User: What surface does this 94-residue minibinder cover on its target, a Sel1 repeat family protein from Acinetobacter?

Target: MDLIKIIRKLNQIVSHKYHYSSPYHAFKMSESMHTYHRATSYEHLALNQRDPLDLDQLLSEKIQKYQRNAIWYFLHSALKGYSTAQYKLGMIYLQGQLGLSPDKKNAYKWLLLAANQGHLEAQHQLYRLYLQ

Starting binder: GLEWDGGTGQLSPRSFRKVLRTVAKLARSQGRSPDEIEDALFQVSFAFAAMGVISESDIDVDMIRELRDSKDLNPSEEEVADFLEAVEAVEAAA

Predicted structure:
Amino acid sequence: MDLIKIIRKLNQIVSHKYHYSSPYHAFKMSESMHTYHRATSYEHLALNQRDPLDLDQLLSEKIQKYQRNAIWYFLHSALKGYSTAQYKLGMIYLQGQLGLSPDKKNAYKWLLLAANQGHLEAQHQLYRLYLQ
Amino acid sequence: GLEWDGGTGQLSPRSFRKVLRTVAKLARSQGRSPDEIEDALFQVSFAFAAMGVISESDIDVDMIRELRDSKDLNPSEEEVADFLEAVEAVEAAA
Repeated sequence: MDLIKIIRKLNQIVSHKYHYSSPYHAFKMSESMHTYHRATSYEHLALNQRDPLDLDQLLSEKIQKYQRNAIWYFLHSALKGYSTAQYKLGMIYLQGQLGLSPDKKNAYKWLLLAANQGHLEAQHQLYRLYLQ
Repeated sequence: GLEWDGGTGQLSPRSFRKVLRTVAKLARSQGRSPDEIEDALFQVSFAFAAMGVISESDIDVDMIRELRDSKDLNPSEEEVADFLEAVEAVEAAA
């Protein structure tokens, strides 16, 4: 069994149904953007939880799961070079979002990667960090 | 075998994990690098979600990286048959 051939078939099926541009490179870029949007969905779920019952333990575990998933999908997208994700992850570390403690060293690392790709808000944030 | 949810028609999270484990074993047995294994796991996961075979919420990056780093090789005949059954479900949804 040749795994590469099966994966190509799966990608062709998806491309035909959803009318994606079909070279493998375009599919990889689409995955990076889908990974980012997946991360924002989990972030939204974590930030907008409402519980009509006072079940703080279950709500806390649910929020923590969504926070971990959001961070992981942001990280995966940022590692693939998506500058929006690099900026977002930098801000998450800078401000201590999604259950993380603030971490200026990691924030600087991610903001610099985004800024080097021309991300304007990342450049502005680096200037602010430099002035402190 | 694979567990299918009668209400949604979707692959259960447990069976989805088993299918991804089989994909990782196949990729590793075929000499793929950790990065290539991870790419294969994501490609299968996104294709399954896009065609409604799983829920997007069942795509767990921690699980995928754990499977990427496993040392397991050579899936069983049953594991391969289960993977091919899941692939057929994608084809049927097309």

Expert: The surface in question is mostly helical, spanning target residues M1 to Y20 and A26 to S41, plus Y82 and T84. The starting binder has no reliable placement on it. All structures and effects here are computed rather than measured, with outcomes drawn from comparing predicted interfaces. Each variant mutates the baseline, the best binder so far.

User: What does M51Y/F83W do?

Expert: It puts larger aromatics in binder helices 2 and 4, where the original contacts are uncertain. The variant underperforms in silico. Its placement is also unresolved, so contacts cannot say why.

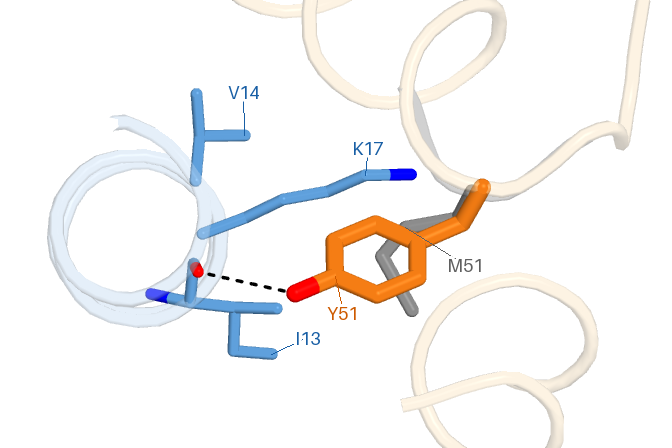
M51Y near target I13, V14 and K17, with the old binder overlaid on the new pose (old side chain gray, new orange, target blue). Dashes in these pictures mark polar contacts in a single prediction; the description keeps to bonds found in a majority of the models.

User: And A40K/F83Y?

Expert: This adds a charge to binder helix 2 and a hydroxyl to helix 4, again at positions without known partners. The modelled interface deteriorates, with no dependable pose to interpret.

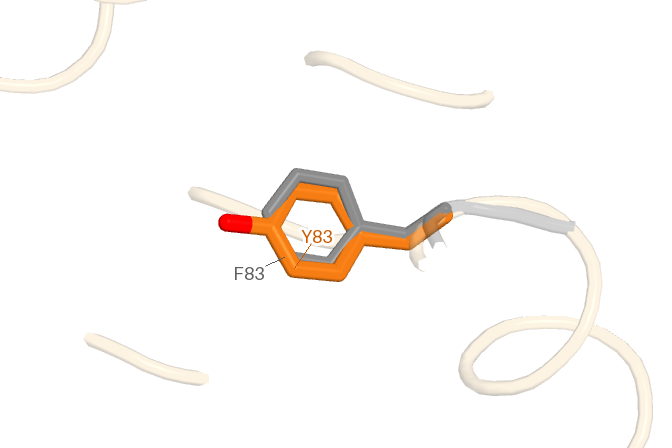
F83Y, with no target residue close enough to draw.

User: What about R32M/E38G?

Expert: It removes charges from a binder loop and helix 2, whose contacts are undefined. The modelled interface improves, and this becomes the baseline. A pose emerges with M32 against target L3 and I4, while G38 has no stable partner. Methionine plausibly suits that hydrophobic patch better than arginine, though either mutation could be responsible.

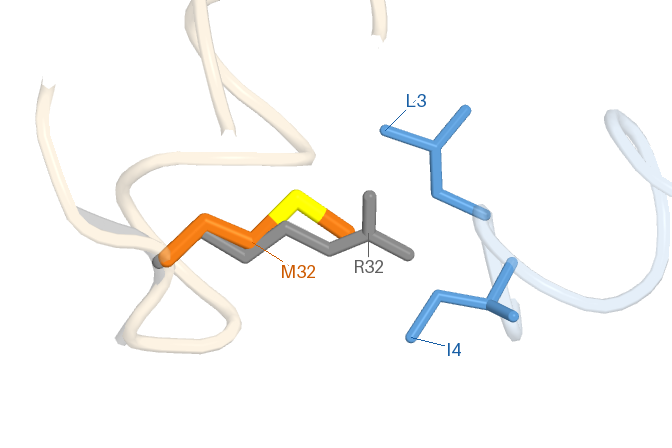
R32M beside target L3 and I4.

User: How does Q30Y/M51Y fare?

Expert: Binder Q30, in helix 1, hydrogen-bonds to the backbone of target M1 and L3, while M51 rests against target I13, V14 and K17. The modelled interaction gets much weaker, and the pose becomes uncertain. Rigid tyrosines may reproduce neither the amide's bonding nor methionine's flexible fit.

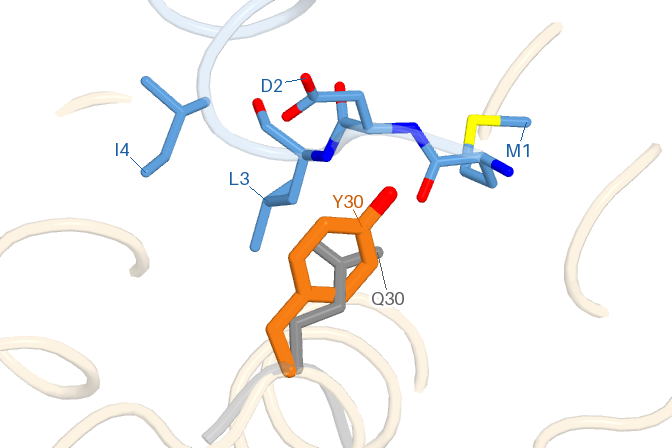
Q30Y overlaid on the earlier pose, near target M1, D2, L3 and I4.

User: What happens with G38E/D39R/F42Y?

Expert: None of these binder helix 2 residues holds a consistent contact beforehand. The variant outperforms the baseline in silico and replaces it. The restored E38 hydrogen-bonds to target H34, and R39 forms a salt bridge with target E31. Y42 lies against target M33, H34 and H37, hydrogen-bonding to the last.

The pose shifts too: binder Q43 trades a bond to target N11 for contact with F27, and binder F46 meets target M29 and S30. Better polar pairing probably helps, but no mutation is isolated.

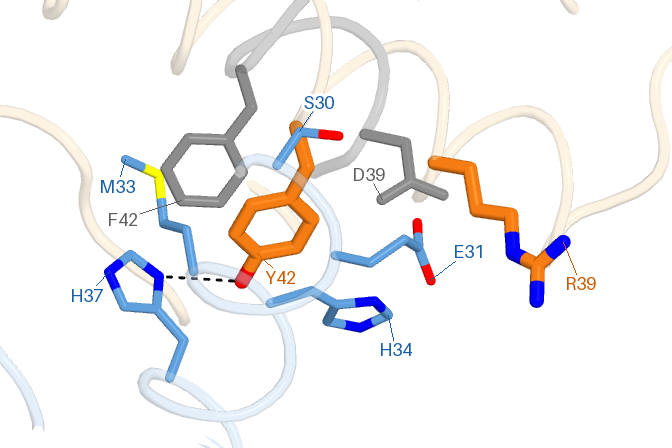
F42Y and D39R with target S30, E31, M33, H34 and H37.

User: What is the effect of M51D/F83L?

Expert: Binder M51, in helix 2, covers target I13, V14 and K17, and binder F83, in helix 4, covers target L3 and I6. The modelled interface deteriorates sharply, leaving no reliable pose. A carboxylate facing hydrophobic residues, a lost ring, or both could explain it.

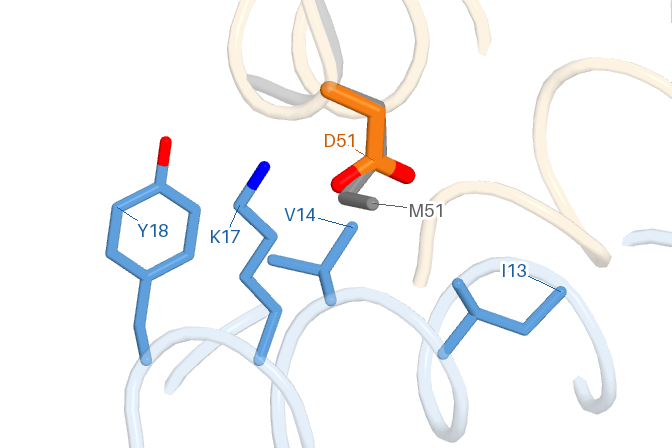
M51D overlaid on the earlier pose, near target I13, V14, K17 and Y18.

User: And F46Y?

Expert: Binder F46, in helix 2, sits against target M29, S30 and M33. The modelled interaction gets stronger, so Y46 joins the baseline. It retains those partners and reaches target A26. The hydroxyl may extend the ring's fit, although no new hydrogen bond appears.

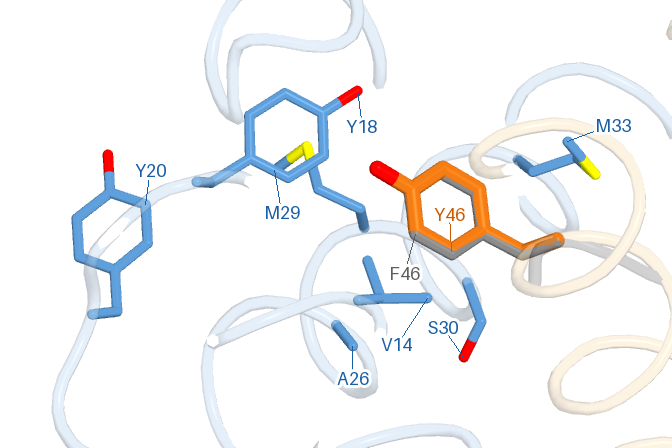
F46Y among target residues including A26, M29, S30 and M33.

User: What does L26K/E56S do?

Expert: Binder L26, in helix 1, touches target M1. Binder loop residue E56 contacts target M33 and hydrogen-bonds to Y82 and T84. The variant underperforms badly in silico. In a shifted pose, K26 meets target M1 and L3, S56 only grazes target T84, and binder Q30 and E38 lose their hydrogen bonds. Serine may be too short, or lysine too polar.

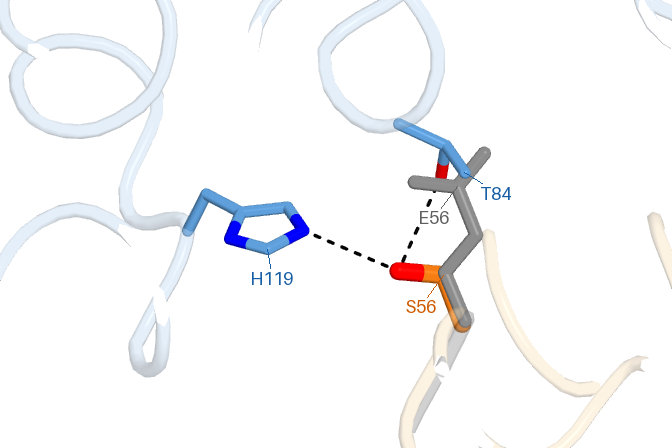
E56S with target T84 and H119.

User: How about S33N/A49Y?

Expert: Neither binder S33, in a loop, nor A49, in helix 2, has a lasting partner. The modelled interface improves, and both mutations stay. N33 remains unengaged, while Y49 reaches target M33. Binder E56 moves its packing from target M33 to T84, and Y46 leaves target A26. An aromatic ring against methionine is the likelier contributor, though it is not tested alone.

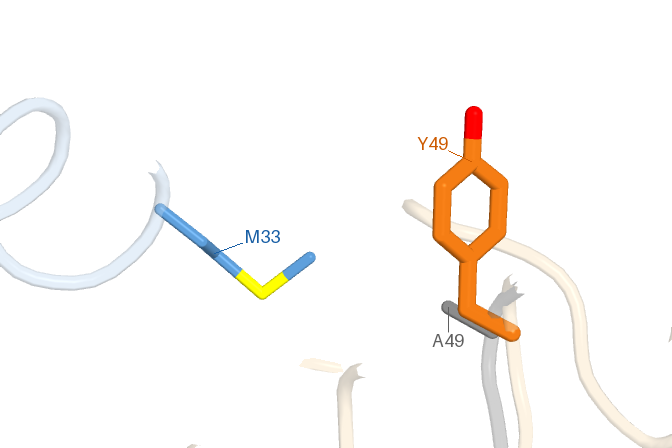
A49Y beside target M33.

User: And E56Y?

Expert: Binder E56 hydrogen-bonds to target Y82 and T84. The modelled interaction becomes far weaker. Y56 instead contacts target M33 and bonds to H37, while binder Y42 loses those same interactions. The new ring seems to compete with Y42 while abandoning the loop's polar anchor.

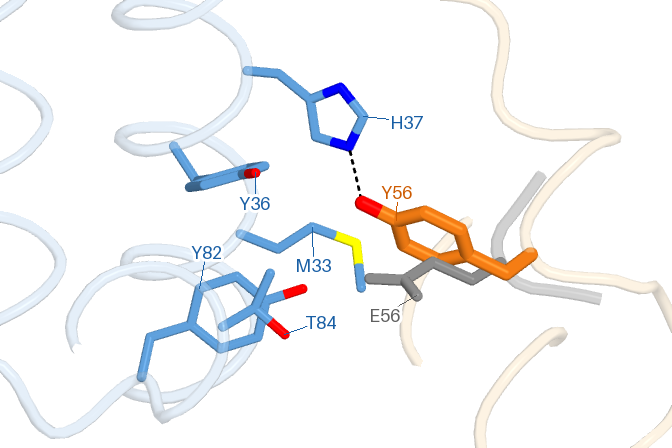
E56Y with target M33, Y36, H37, Y82 and T84.

User: What comes of A50M?

Expert: Binder A50, in helix 2, touches target V14, and its backbone hydrogen-bonds to target Y18. This variant underperforms in silico. M50 keeps both interactions and adds packing against Y18, and binder Y46 regains target A26, so the contacts do not explain the decline.

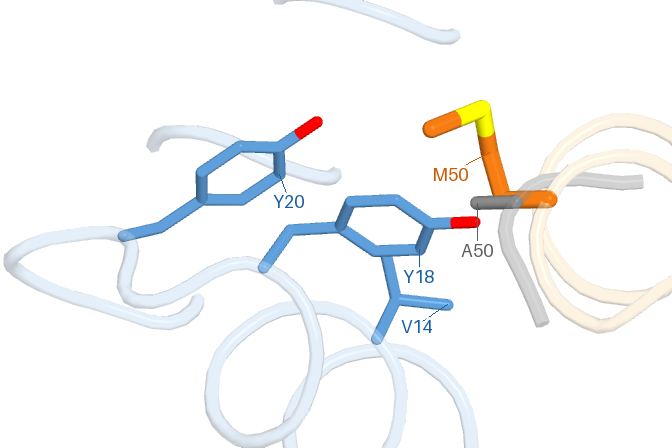
A50M near target V14, Y18 and Y20.

User: What about Q43H?

Expert: Binder Q43, in helix 2, lies against target I7 and F27. The modelled interface deteriorates greatly. H43 keeps both and hydrogen-bonds to target S30, but binder V44 loses target I7. The stiffer ring may disturb neighbouring packing more than its new bond repays.

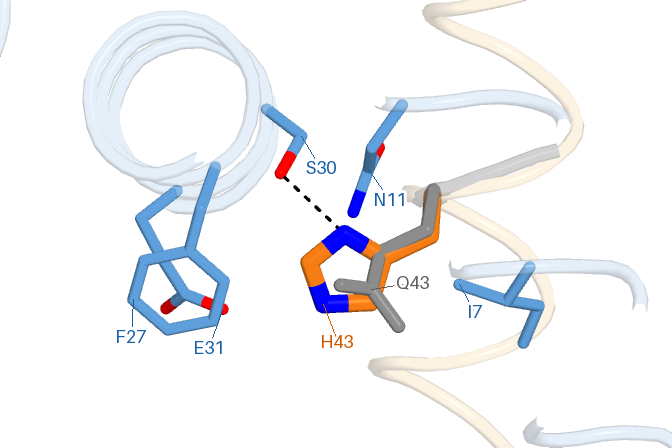
Q43H with target I7, N11, F27, S30 and E31.

User: How does T8S/Y42F do?

Expert: Binder T8 is in a loop without steady contacts, while Y42 touches target M33, H34 and H37 and bonds to H37. The modelled interaction gets much weaker. F42 keeps the packing but cannot make the bond, and S8 stays unengaged. The missing hydroxyl is the probable cause, though T8S cannot be excluded.

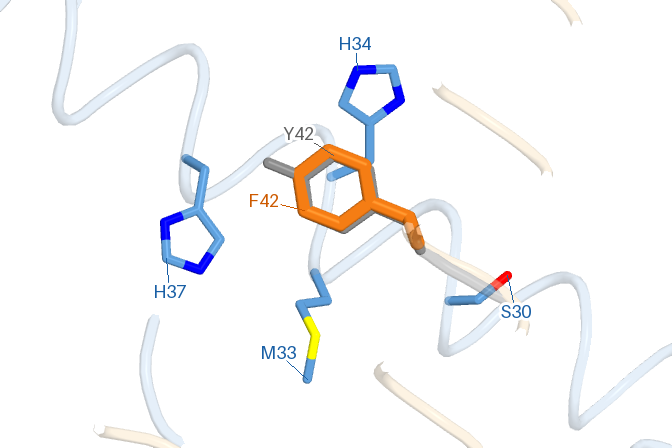
Y42F with target S30, M33, H34 and H37.

User: And Y42F/R65Y?

Expert: Here the same Y42 mutation accompanies one in binder helix 3, where R65 hydrogen-bonds to target S41. The variant underperforms by a wide margin in silico. F42 holds only target H34, which Y65 merely brushes, and both hydrogen bonds vanish. Two setbacks sharing Y42F strengthen the case for the tyrosine's hydroxyl without isolating it.

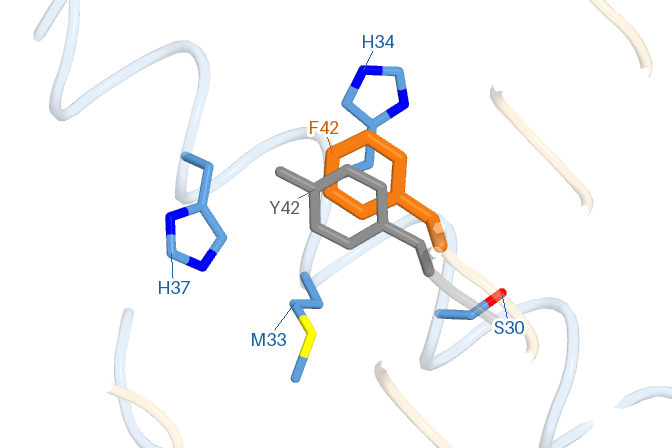
Y42F near target S30, M33, H34 and H37.

User: What does A47L/V90I change?

Expert: Binder A47, in helix 2, and V90, in helix 4, both meet target L10. The modelled interface deteriorates markedly. L47 adds target N11 and V14, and I90 adds target I13, while binder E56 loses packing against target T84. The extra bulk may crowd an already snug region.

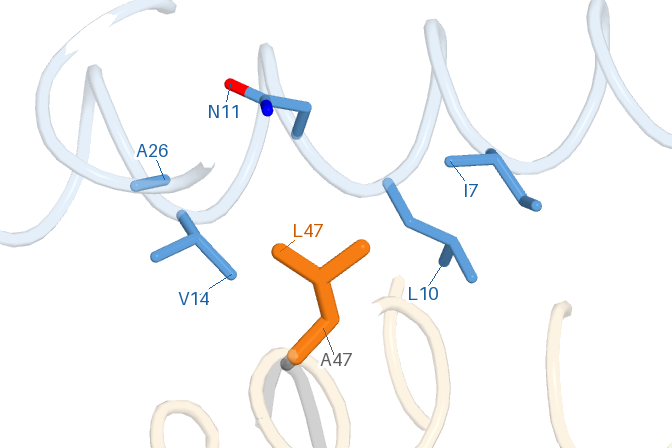
A47L among target I7, L10, N11, V14 and A26.

User: What happens with L26I/R39H/Y46M?

Expert: Binder L26 touches target M1 and L3, R39 pairs with target E31, and Y46 covers target M29, S30 and M33. The modelled interaction gets far weaker. I26 keeps its partners, but H39 has none, and the pose shifts so that M46 meets target W72, L75, H76 and L79. Losing the salt bridge and ring together may unseat helix 2.

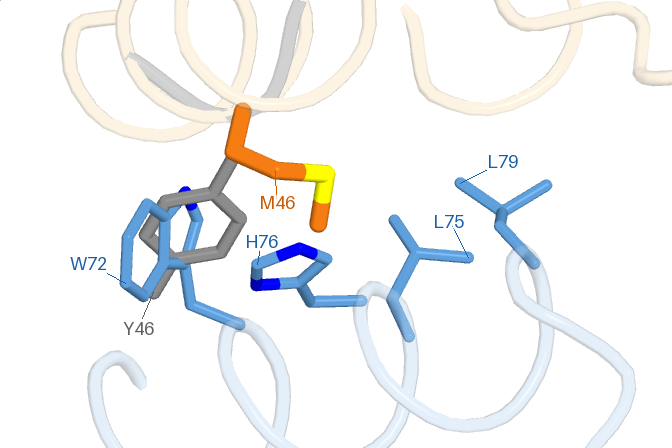
Y46M with target W72, L75, H76 and L79, the old binder overlaid on the new pose.

User: And Y46D/F83Y/A94V?

Expert: Binder Y46 covers target M29, S30 and M33, F83 meets target L3 and I6, and terminal A94 skims target I13. The variant underperforms severely in silico and cannot be reliably placed. Putting a charge beside two target methionines is a plausible cause, but the other mutations may contribute.

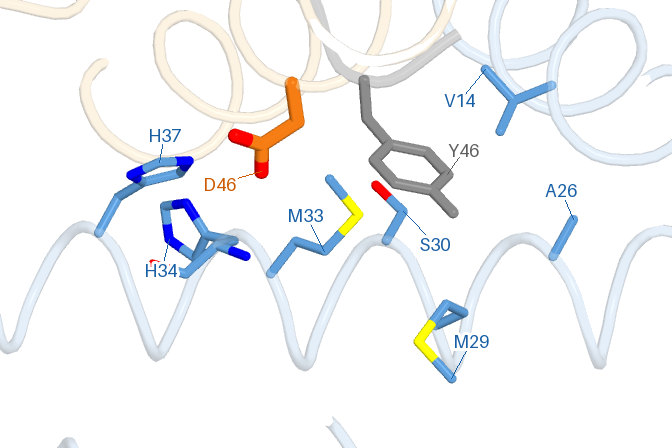
Y46D among target residues including M29, S30 and M33.

User: Which design comes out best, and what does this target want?

Expert: The best carries R32M/S33N/D39R/F42Y/F46Y/A49Y, with E38 restored. It far outperforms the start in silico, and its interface is confidently predicted.

Its sequence: GLEWDGGTGQLSPRSFRKVLRTVAKLARSQGMNPDEIERALYQVSYAFYAMGVISESDIDVDMIRELRDSKDLNPSEEEVADFLEAVEAVEAAA

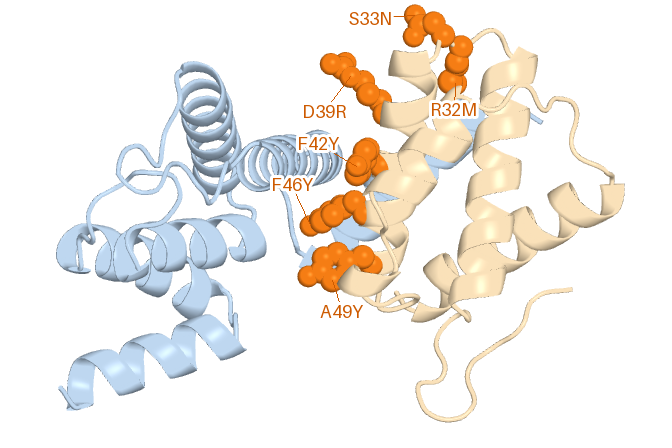
The whole complex, target pale blue and binder pale orange, with side chains that differ from the start as orange spheres.

The predictions favor a binder helix 2 with tyrosines at 42, 46 and 49 gathered around target M33, and a hydroxyl at 42 to bond with target H37. Polar partners surround them: binder E38 with target H34, R39 with target E31, E56 with target Y82 and T84, and R65 with target S41.

Along the target's first helix, they favor hydrophobic binder residues such as L26, M32, A47, M51, F83 and V90, with Q30 bonding to the target backbone. Many of these positions change only in combination, so their separate contributions are uncertain.

The predictions argue against aspartate at binder 46 or 51, replacing glutamate at 56, histidine at 43, and extra bulk at 47 or 50. Added contacts alone do not ensure a stronger modelled interaction.